Q: The target is DNA-directed RNA polymerase subunit epsilon from Lactobacillaceae: MIYKVLYQPNPQENPKRESTKSLYLNANTEAEVRDLIRDNTSYTVEYIQPLAGKHLEFEQKEPGFKITEFK

The starting nanobody, numbered sequentially along its chain, is: QVQLVESGGGMVQPGGSLRLSCAASGFTISDHPMAWVRRAPGKGPEWVSTIIGERSLAYYADSVKGRFTISRDNAKNTLYLQMNSLKPEDTALYYCARDDHFSPYDPLEGFSYWGQGTQVTVSS

Computed backbone of the complex, before any changes:
């Protein structure tokens, strides 16, 4: 399942709308998404959203859509 | 089907207060970033405020910080904008929107659904 994650990339700065980023992950559960972010980044997660149906299609059409993969 | 219906606009004197409401149907508002956007007469749209996630993290345009408060009531599926210390420059048509993309580059980009708007007029 594809999850959208809204996050702050720098935990040392005050959150702002313009500094909030999104990434997309393929995972089985929200817990797995949180583990992947915790284990691979220093990002502060603001929101995790499962994408399906029309919303997923909408996001896939936006410039720069890609699935993030961690190694 | 997704619908957003704004209400609570009106005429108010400078320094006054209004509370706008946005009733959502066809989706759960806590599942999506939600925004208020305004359009003043003869001007383009201006992002006002955004609320995100279960923690109700809120962001504001500099022009409204300290005066406006975005909130929601998840049981009523309703978004609110409390506007205090209103100024003539706050006169605008206020829209509620669902922000499906959440663009980092343009806070007005990526809204998949909009309401019809509610008019706020601040004048002596």
């Amino acid at each position: 399942m594809i999850y959208k994650v809204l996050y702050q990339p720098n935990p040392q700065e005050n959150p702002k709308r313009e500094s909030t980023k999104s990434l997309y992950l393929n995972a089985n559960t929200e817990a797995e998404v949180r583990d992947l972010i915790r284990d691979n980044t220093s990002y502060t997660v603001e929101y995790i959203q499962p994408l399906a149906g029309k919303h997923l299609e909408f996001e896939q059409k936006e410039p720069g859509f890609k699935i993030t993969e961690f190694k | 089907q997704v619908q957003l219906v704004e209400s609570g606009g009106g005429m108010v004197q400078p320094g006054g207060s209004l509370r706008l409401s946005c009733a959502a149907s066809g989706f759960t508002i806590s599942d999506h970033p939600m925004a208020w956007v305004r359009r003043a007469p003869g001007k383009g749209p201006e992002w006002v405020s955004t609320i995100i996630g279960e923690r109700s993290l809120a962001y504001y345009a500099d022009s409204v910080k300290g005066r406006f408060t975005i909130s929601r009531d998840n049981a009523k599926n309703t978004l609110y904008l409390q506007m205090n210390s209103l100024k003539p420059e706050d006169t605008a048509l206020y829209y509620c929107a669902r922000d499906d993309h959440f663009s980092p580059y343009d806070p007005l980009e990526g809204f998949s659904y909009w309401g019809q708007g509610t008019q706020v007029t601040v004048s002596s």

A: All structures and outcomes here are computed predictions, not measurements.

Q: The first trial gives the binder arginine in place of Ser30 in CDR1 and glycine in place of Ser56 in CDR2. What happens?

A: Ser30 grazes the target's Tyr47, and Ser56 has no steady partner. The variant is a poorer predicted binder than the start, with no reliable pose, and neither mutation can be blamed alone.

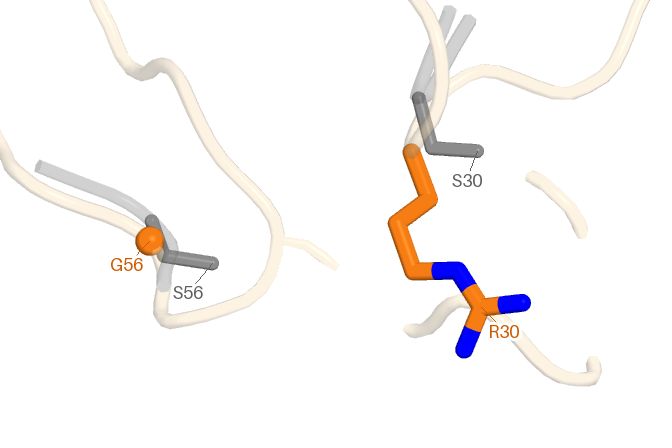
Arginine in place of Ser30 and glycine in place of Ser56, with old side chains gray and new ones orange; target residues, blue in close-ups, are too distant to appear. Only one of the repeated predictions is pictured each time, with dashes for its possible hydrogen bonds; the description keeps to bonds found in a majority of the models.

Q: What about tryptophan in place of His101 in CDR3?

A: His101 hydrogen-bonds to the target's Glu59, rests against Glu62 and bonds to Lys4 through its backbone. Tryptophan makes a poorer predicted binder. Its placement is uncertain, but the larger ring may not fit among these charged residues.

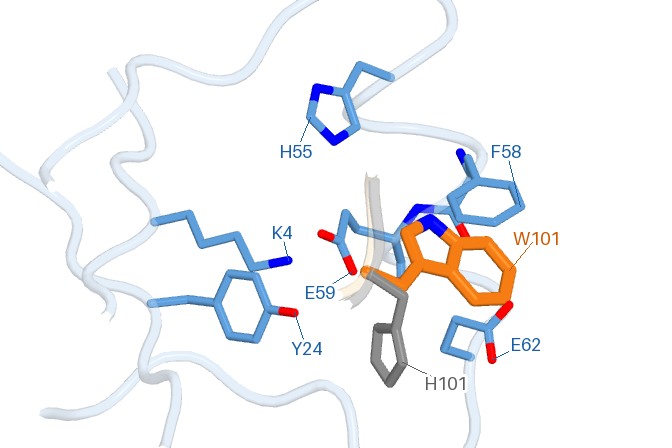
Tryptophan in place of His101, overlaid on the earlier pose near target Lys4, Glu59 and Glu62.

Q: And tyrosine in place of Asp31 in CDR1, with phenylalanine in place of Gly53 in CDR2?

A: Asp31 makes backbone hydrogen bonds to the target's Tyr47 and Gln49, while Gly53 brushes Tyr47. This is a poorer predicted binder, lacking a dependable pose. Two added rings might crowd that patch.

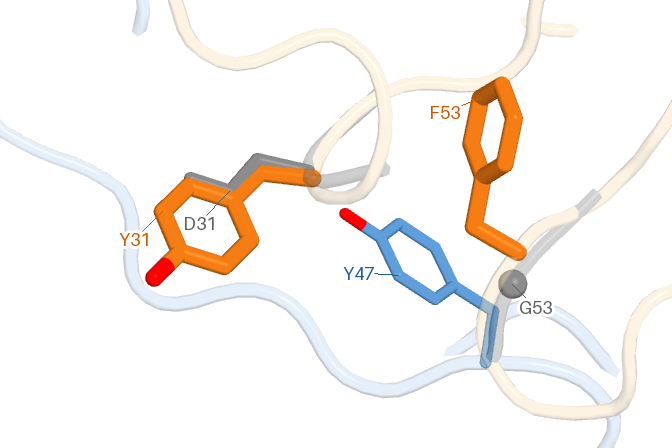
Tyrosine in place of Asp31 and phenylalanine in place of Gly53, overlaid on the earlier pose beside target Tyr47.

Q: How does glycine in place of Pro104 fare?

A: This CDR3 proline lightly touches the target's Arg17, Glu18, Thr20 and Lys21. The result is a poorer predicted binder with no settled pose, perhaps because glycine loosens the loop.

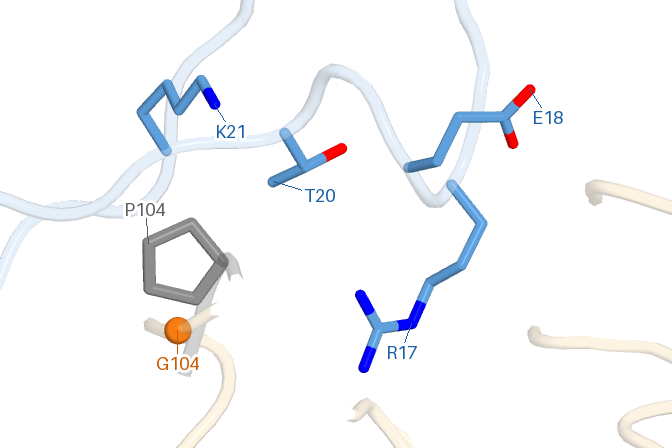
Glycine in place of Pro104, near target Arg17, Glu18, Thr20 and Lys21.

Q: What does leucine in place of Tyr59 in CDR2 do?

A: Tyr59 hydrogen-bonds to the target's Gln8, Thr20 and Glu46 and lies against Pro15, Lys16 and Arg17. Leucine gives a better predicted binder, which becomes the running best. It keeps only the Lys16 and Arg17 contacts. Elsewhere, binder Leu57 reaches target Pro15, His101 meets target Phe58, and Phe102 gains a backbone bond to target Lys4, while CDR1 loses some hydrogen bonds. The smaller side chain may let the nanobody settle differently.

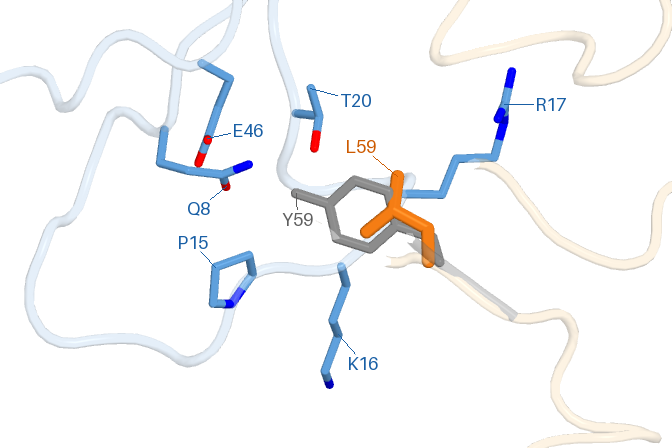
Leucine in place of Tyr59, among target Gln8, Lys16, Arg17, Thr20 and Glu46.

Q: And valine in place of Leu57, in the same loop?

A: Leu57 sits against the target's Pro15 and Glu46. Valine yields a far poorer predicted binder that cannot be placed reliably. Its shorter side chain may fail to span those residues.

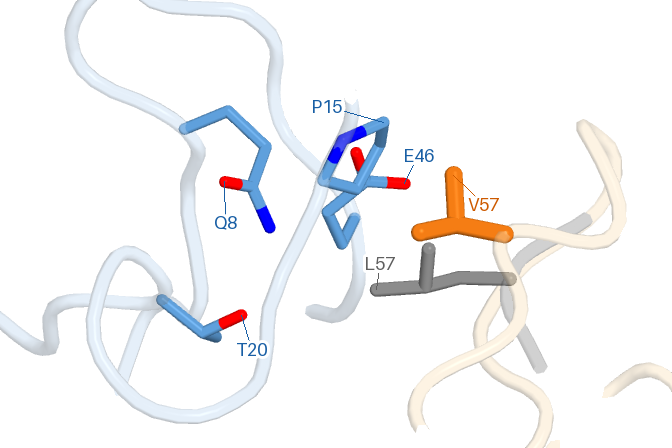
Valine in place of Leu57, near target Pro15 and Glu46.

Q: What about threonine in place of Ile52 in CDR2, with isoleucine in place of Tyr113 in CDR3?

A: Ile52 contacts the target's Leu6, Glu46 and Tyr47; Tyr113 only skims target Lys54. Together the mutations make a far poorer predicted binder with an uncertain pose. A small polar threonine may suit this largely hydrophobic patch badly, though its effect is not isolated.

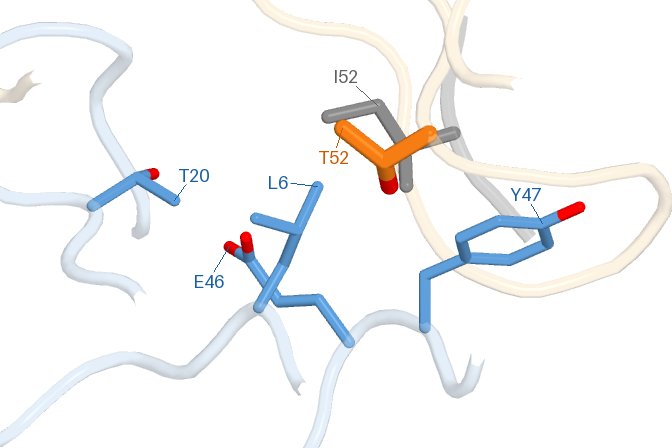
Threonine in place of Ile52, near target Leu6, Glu46 and Tyr47.

Q: How does tyrosine in place of Glu109 in CDR3 turn out?

A: Glu109 leans on the target's Phe58, close to the similarly negative Glu62. The variant is a better predicted binder and is carried forward. Tyrosine touches both target residues and hydrogen-bonds to Glu62, probably turning repulsion into attraction.

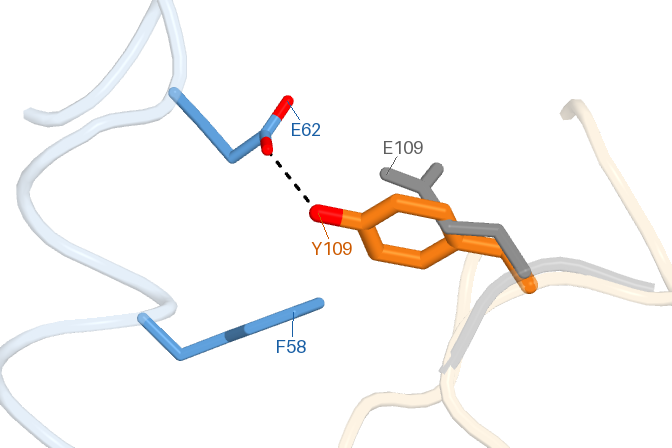
Tyrosine in place of Glu109, beside target Phe58 and Glu62.

Q: What happens with tyrosine in place of Leu59, restoring the original residue?

A: Leu59 rests on the target's Lys16 and Arg17. The reversal is a far poorer predicted binder, with no trustworthy pose. This supports the idea that fit matters more here than tyrosine's hydrogen bonds.

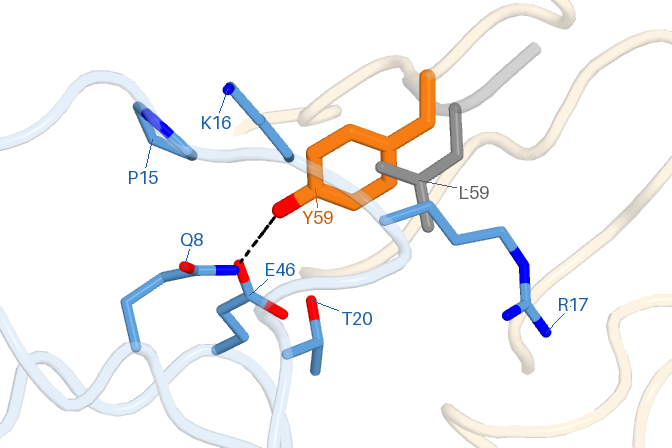
Tyrosine in place of Leu59, near target Lys16 and Arg17.

Q: And arginine in place of Pro104?

A: In the running best, Pro104 lies against the target's Glu18. Arginine makes a better predicted binder and is kept. It hydrogen-bonds to the Glu18 backbone and stretches along target Glu18, Thr20 and Lys21, while binder Arg55 gains contact with target Thr44. The added reach seems to outweigh the nearby positive charge of Lys21.

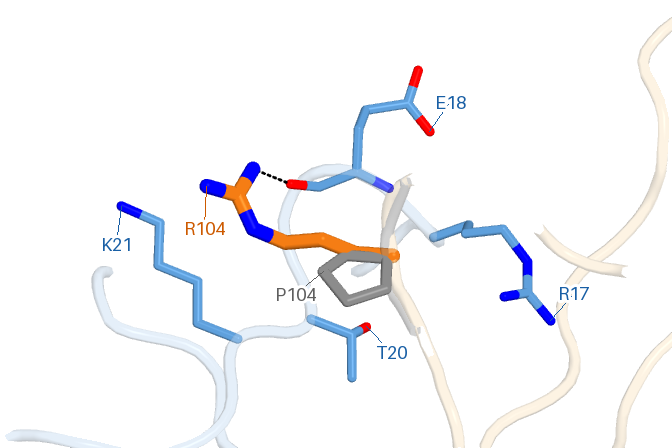
Arginine in place of Pro104, beside target Glu18, Thr20 and Lys21.

Q: What does tyrosine in place of Ser103, next door, do?

A: Ser103 bonds to the target's Arg17 through its backbone. This trial produces a far poorer predicted binder. That bond survives, but the ring adds no contact, and binder Asp100 loses its backbone bond to target Gln49. The bulk may shift CDR3.

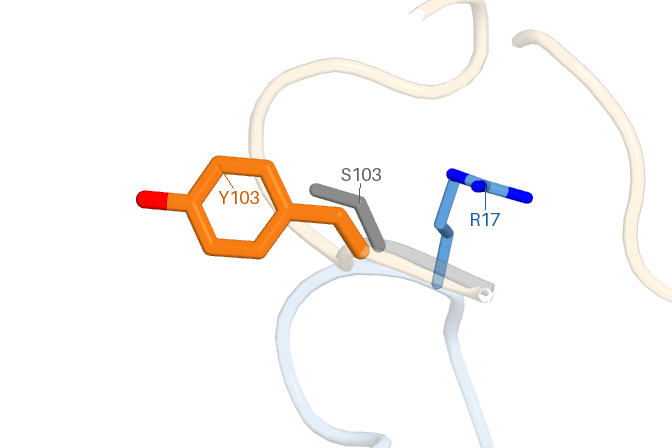
Tyrosine in place of Ser103, beside target Arg17.

Q: How about glutamate in place of Tyr109?

A: Tyr109 touches the target's Phe58 and hydrogen-bonds to Glu62. Going back gives a far poorer predicted binder. Glutamate still touches Phe58, but again sets a negative charge beside Glu62, the likely cost along with the lost bond.

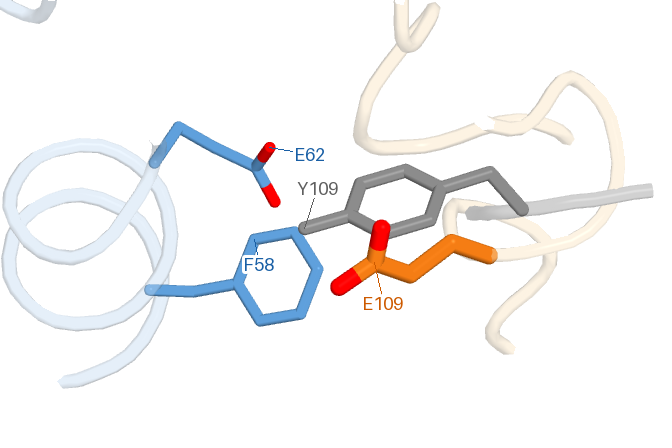
Glutamate in place of Tyr109, beside target Phe58 and Glu62.

Q: And asparagine in place of Asp99 in CDR3?

A: Asp99, salt-bridged to the target's Arg17 in the starting design, now only grazes it. The variant is a far poorer predicted binder. Asparagine finds no steady partner, and binder Ile52 loses target Leu6. The negative charge may still matter near Arg17, though the contacts do not fully explain so large a drop.

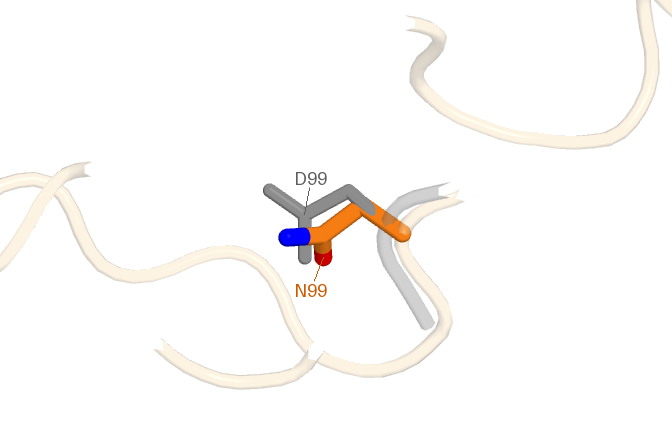
Asparagine in place of Asp99, with the old binder overlaid on the new pose and no target residue close enough to draw.

Q: What about serine in place of Asp99 together with asparagine in place of His101?

A: Asp99 skims target Arg17, while His101 nestles against the target's His55, Phe58 and Glu59, hydrogen-bonding to His55 and Glu59. A far poorer predicted binder results, with its pose unresolved. Losing the charge, the ring or both could be responsible.

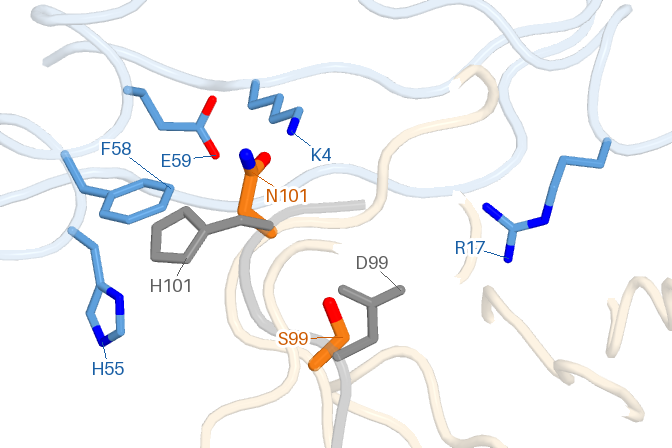
Serine in place of Asp99 and asparagine in place of His101, overlaid on the earlier pose near target Arg17, His55 and Glu59.

Q: How does lysine in place of Tyr109 fare?

A: The tyrosine engages the target's Phe58 and Glu62. With lysine, the design is a far poorer predicted binder. It keeps the Phe58 contact and forms a salt bridge with Glu62, and binder Ile52 gains target Glu46. However, Arg104 loses its bond to target Glu18, and packing is lost between Arg55 and target Thr44 and between His101 and target Glu59. Opposite charge apparently cannot substitute for the aromatic ring.

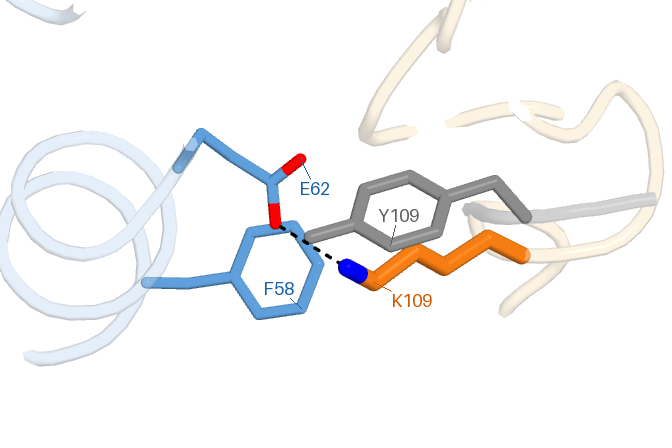
Lysine in place of Tyr109, beside target Phe58 and Glu62.

Q: And tyrosine in place of Leu59, with aspartate in place of His101?

A: Leu59 contacts target Lys16 and Arg17, and His101 contacts target His55, Phe58 and Glu59. The pair gives a far poorer predicted binder with no reliable placement. Aspartate may repel Glu59, but the tyrosine is already harmful alone.

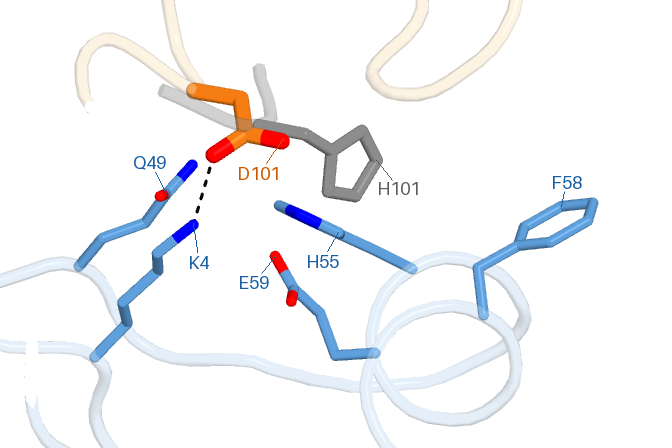
Aspartate in place of His101, near target His55, Phe58 and Glu59.

Q: What does leucine in place of Phe102 in CDR3 do?

A: Phe102 sits among the target's Leu6, Arg17 and Thr20, with a backbone bond to Lys4. Leucine leaves a far poorer predicted binder whose pose is unclear. Although hydrophobic, it probably cannot fill the space as the flat ring does.

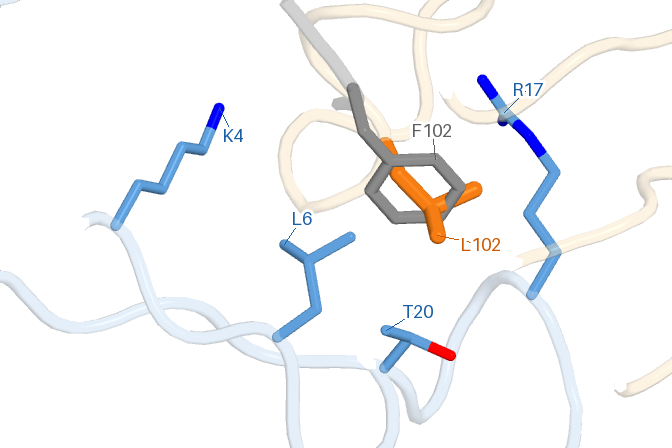
Leucine in place of Phe102, among target Lys4, Leu6, Arg17 and Thr20.

Q: What about valine in place of Pro33 in CDR1, with leucine in place of Ile52?

A: Both old residues touch the target's Tyr47, and Ile52 also touches target Leu6. This is a better predicted binder and the new running best. Val33 stays on Tyr47, Leu52 shifts to target Glu46, and binder Arg55 loses target Thr44. These contacts do not clearly explain the gain, and neither mutation earns sole credit.

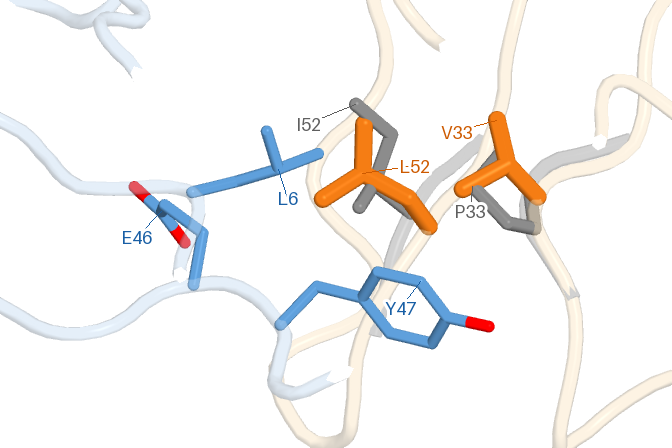
Valine in place of Pro33 and leucine in place of Ile52, near target Leu6, Glu46 and Tyr47.

Q: And glutamine in place of Pro107 in CDR3?

A: Pro107 rests against the target's Arg17. The mutation makes a far poorer predicted binder. Glutamine keeps that contact, but binder Thr50 loses its hydrogen bond to Arg17, Leu52 loses target Glu46, and Asp100's backbone bond moves from target Gln49 to His55. Proline's rigidity may hold the loop in shape.

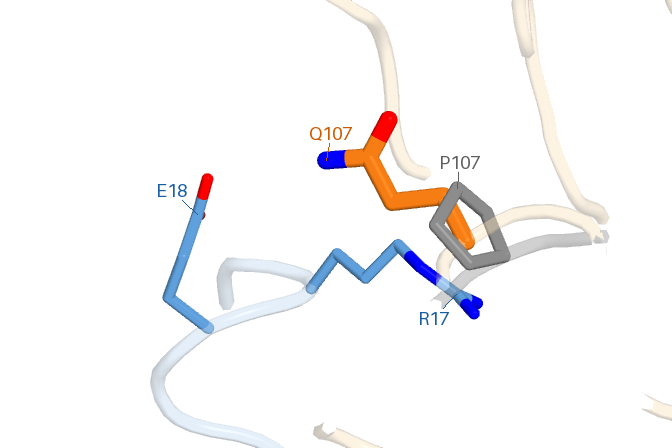
Glutamine in place of Pro107, near target Arg17 and Glu18.

Q: Which design is best overall?

A: The one carrying Val33, Leu52, Leu59, Arg104 and Tyr109, a far better predicted binder than the start, with a confidently modelled interface: QVQLVESGGGMVQPGGSLRLSCAASGFTISDHVMAWVRRAPGKGPEWVSTILGERSLALYADSVKGRFTISRDNAKNTLYLQMNSLKPEDTALYYCARDDHFSRYDPLYGFSYWGQGTQVTVSS

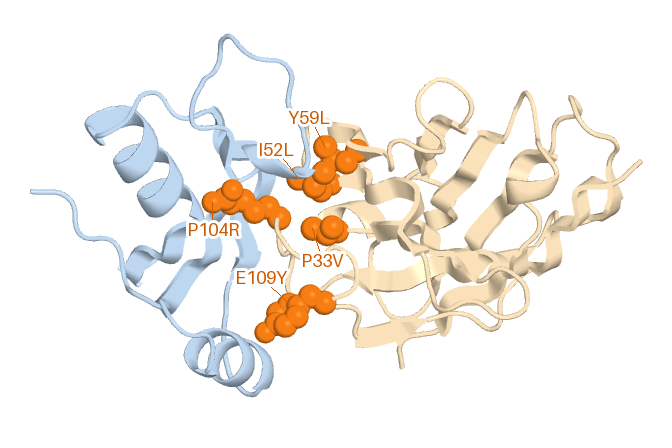
The final complex, with the target pale blue, the binder pale orange and side chains that differ from the start as orange spheres.

Q: What does this target want from a binder?

A: The predictions favor surrounding the target's Arg17 with the binder's Trp47, Leu59, Phe102 and Pro107, backed by hydrogen bonds from Thr50 and the Ser103 backbone. They favor an aromatic ring at binder position 102, a small residue at 103, aspartate at 99 and a long arginine at 104 reaching target Glu18.

Along the target's His55, Phe58, Glu59 and Glu62, they favor rings that also hydrogen-bond: the binder's His101 and Tyr109. Around target Glu46 and Tyr47, the best model uses aliphatic Val33, Leu52 and Leu57, with salt bridges from binder Arg55 to target Glu46 and from binder Glu54 to target Arg34.

In the binder, the predictions argue against tyrosine at 59 or 103, tryptophan at 101, either charge at 109, smaller side chains at 57 or 102, and giving up proline for glycine at 104 or for glutamine at 107.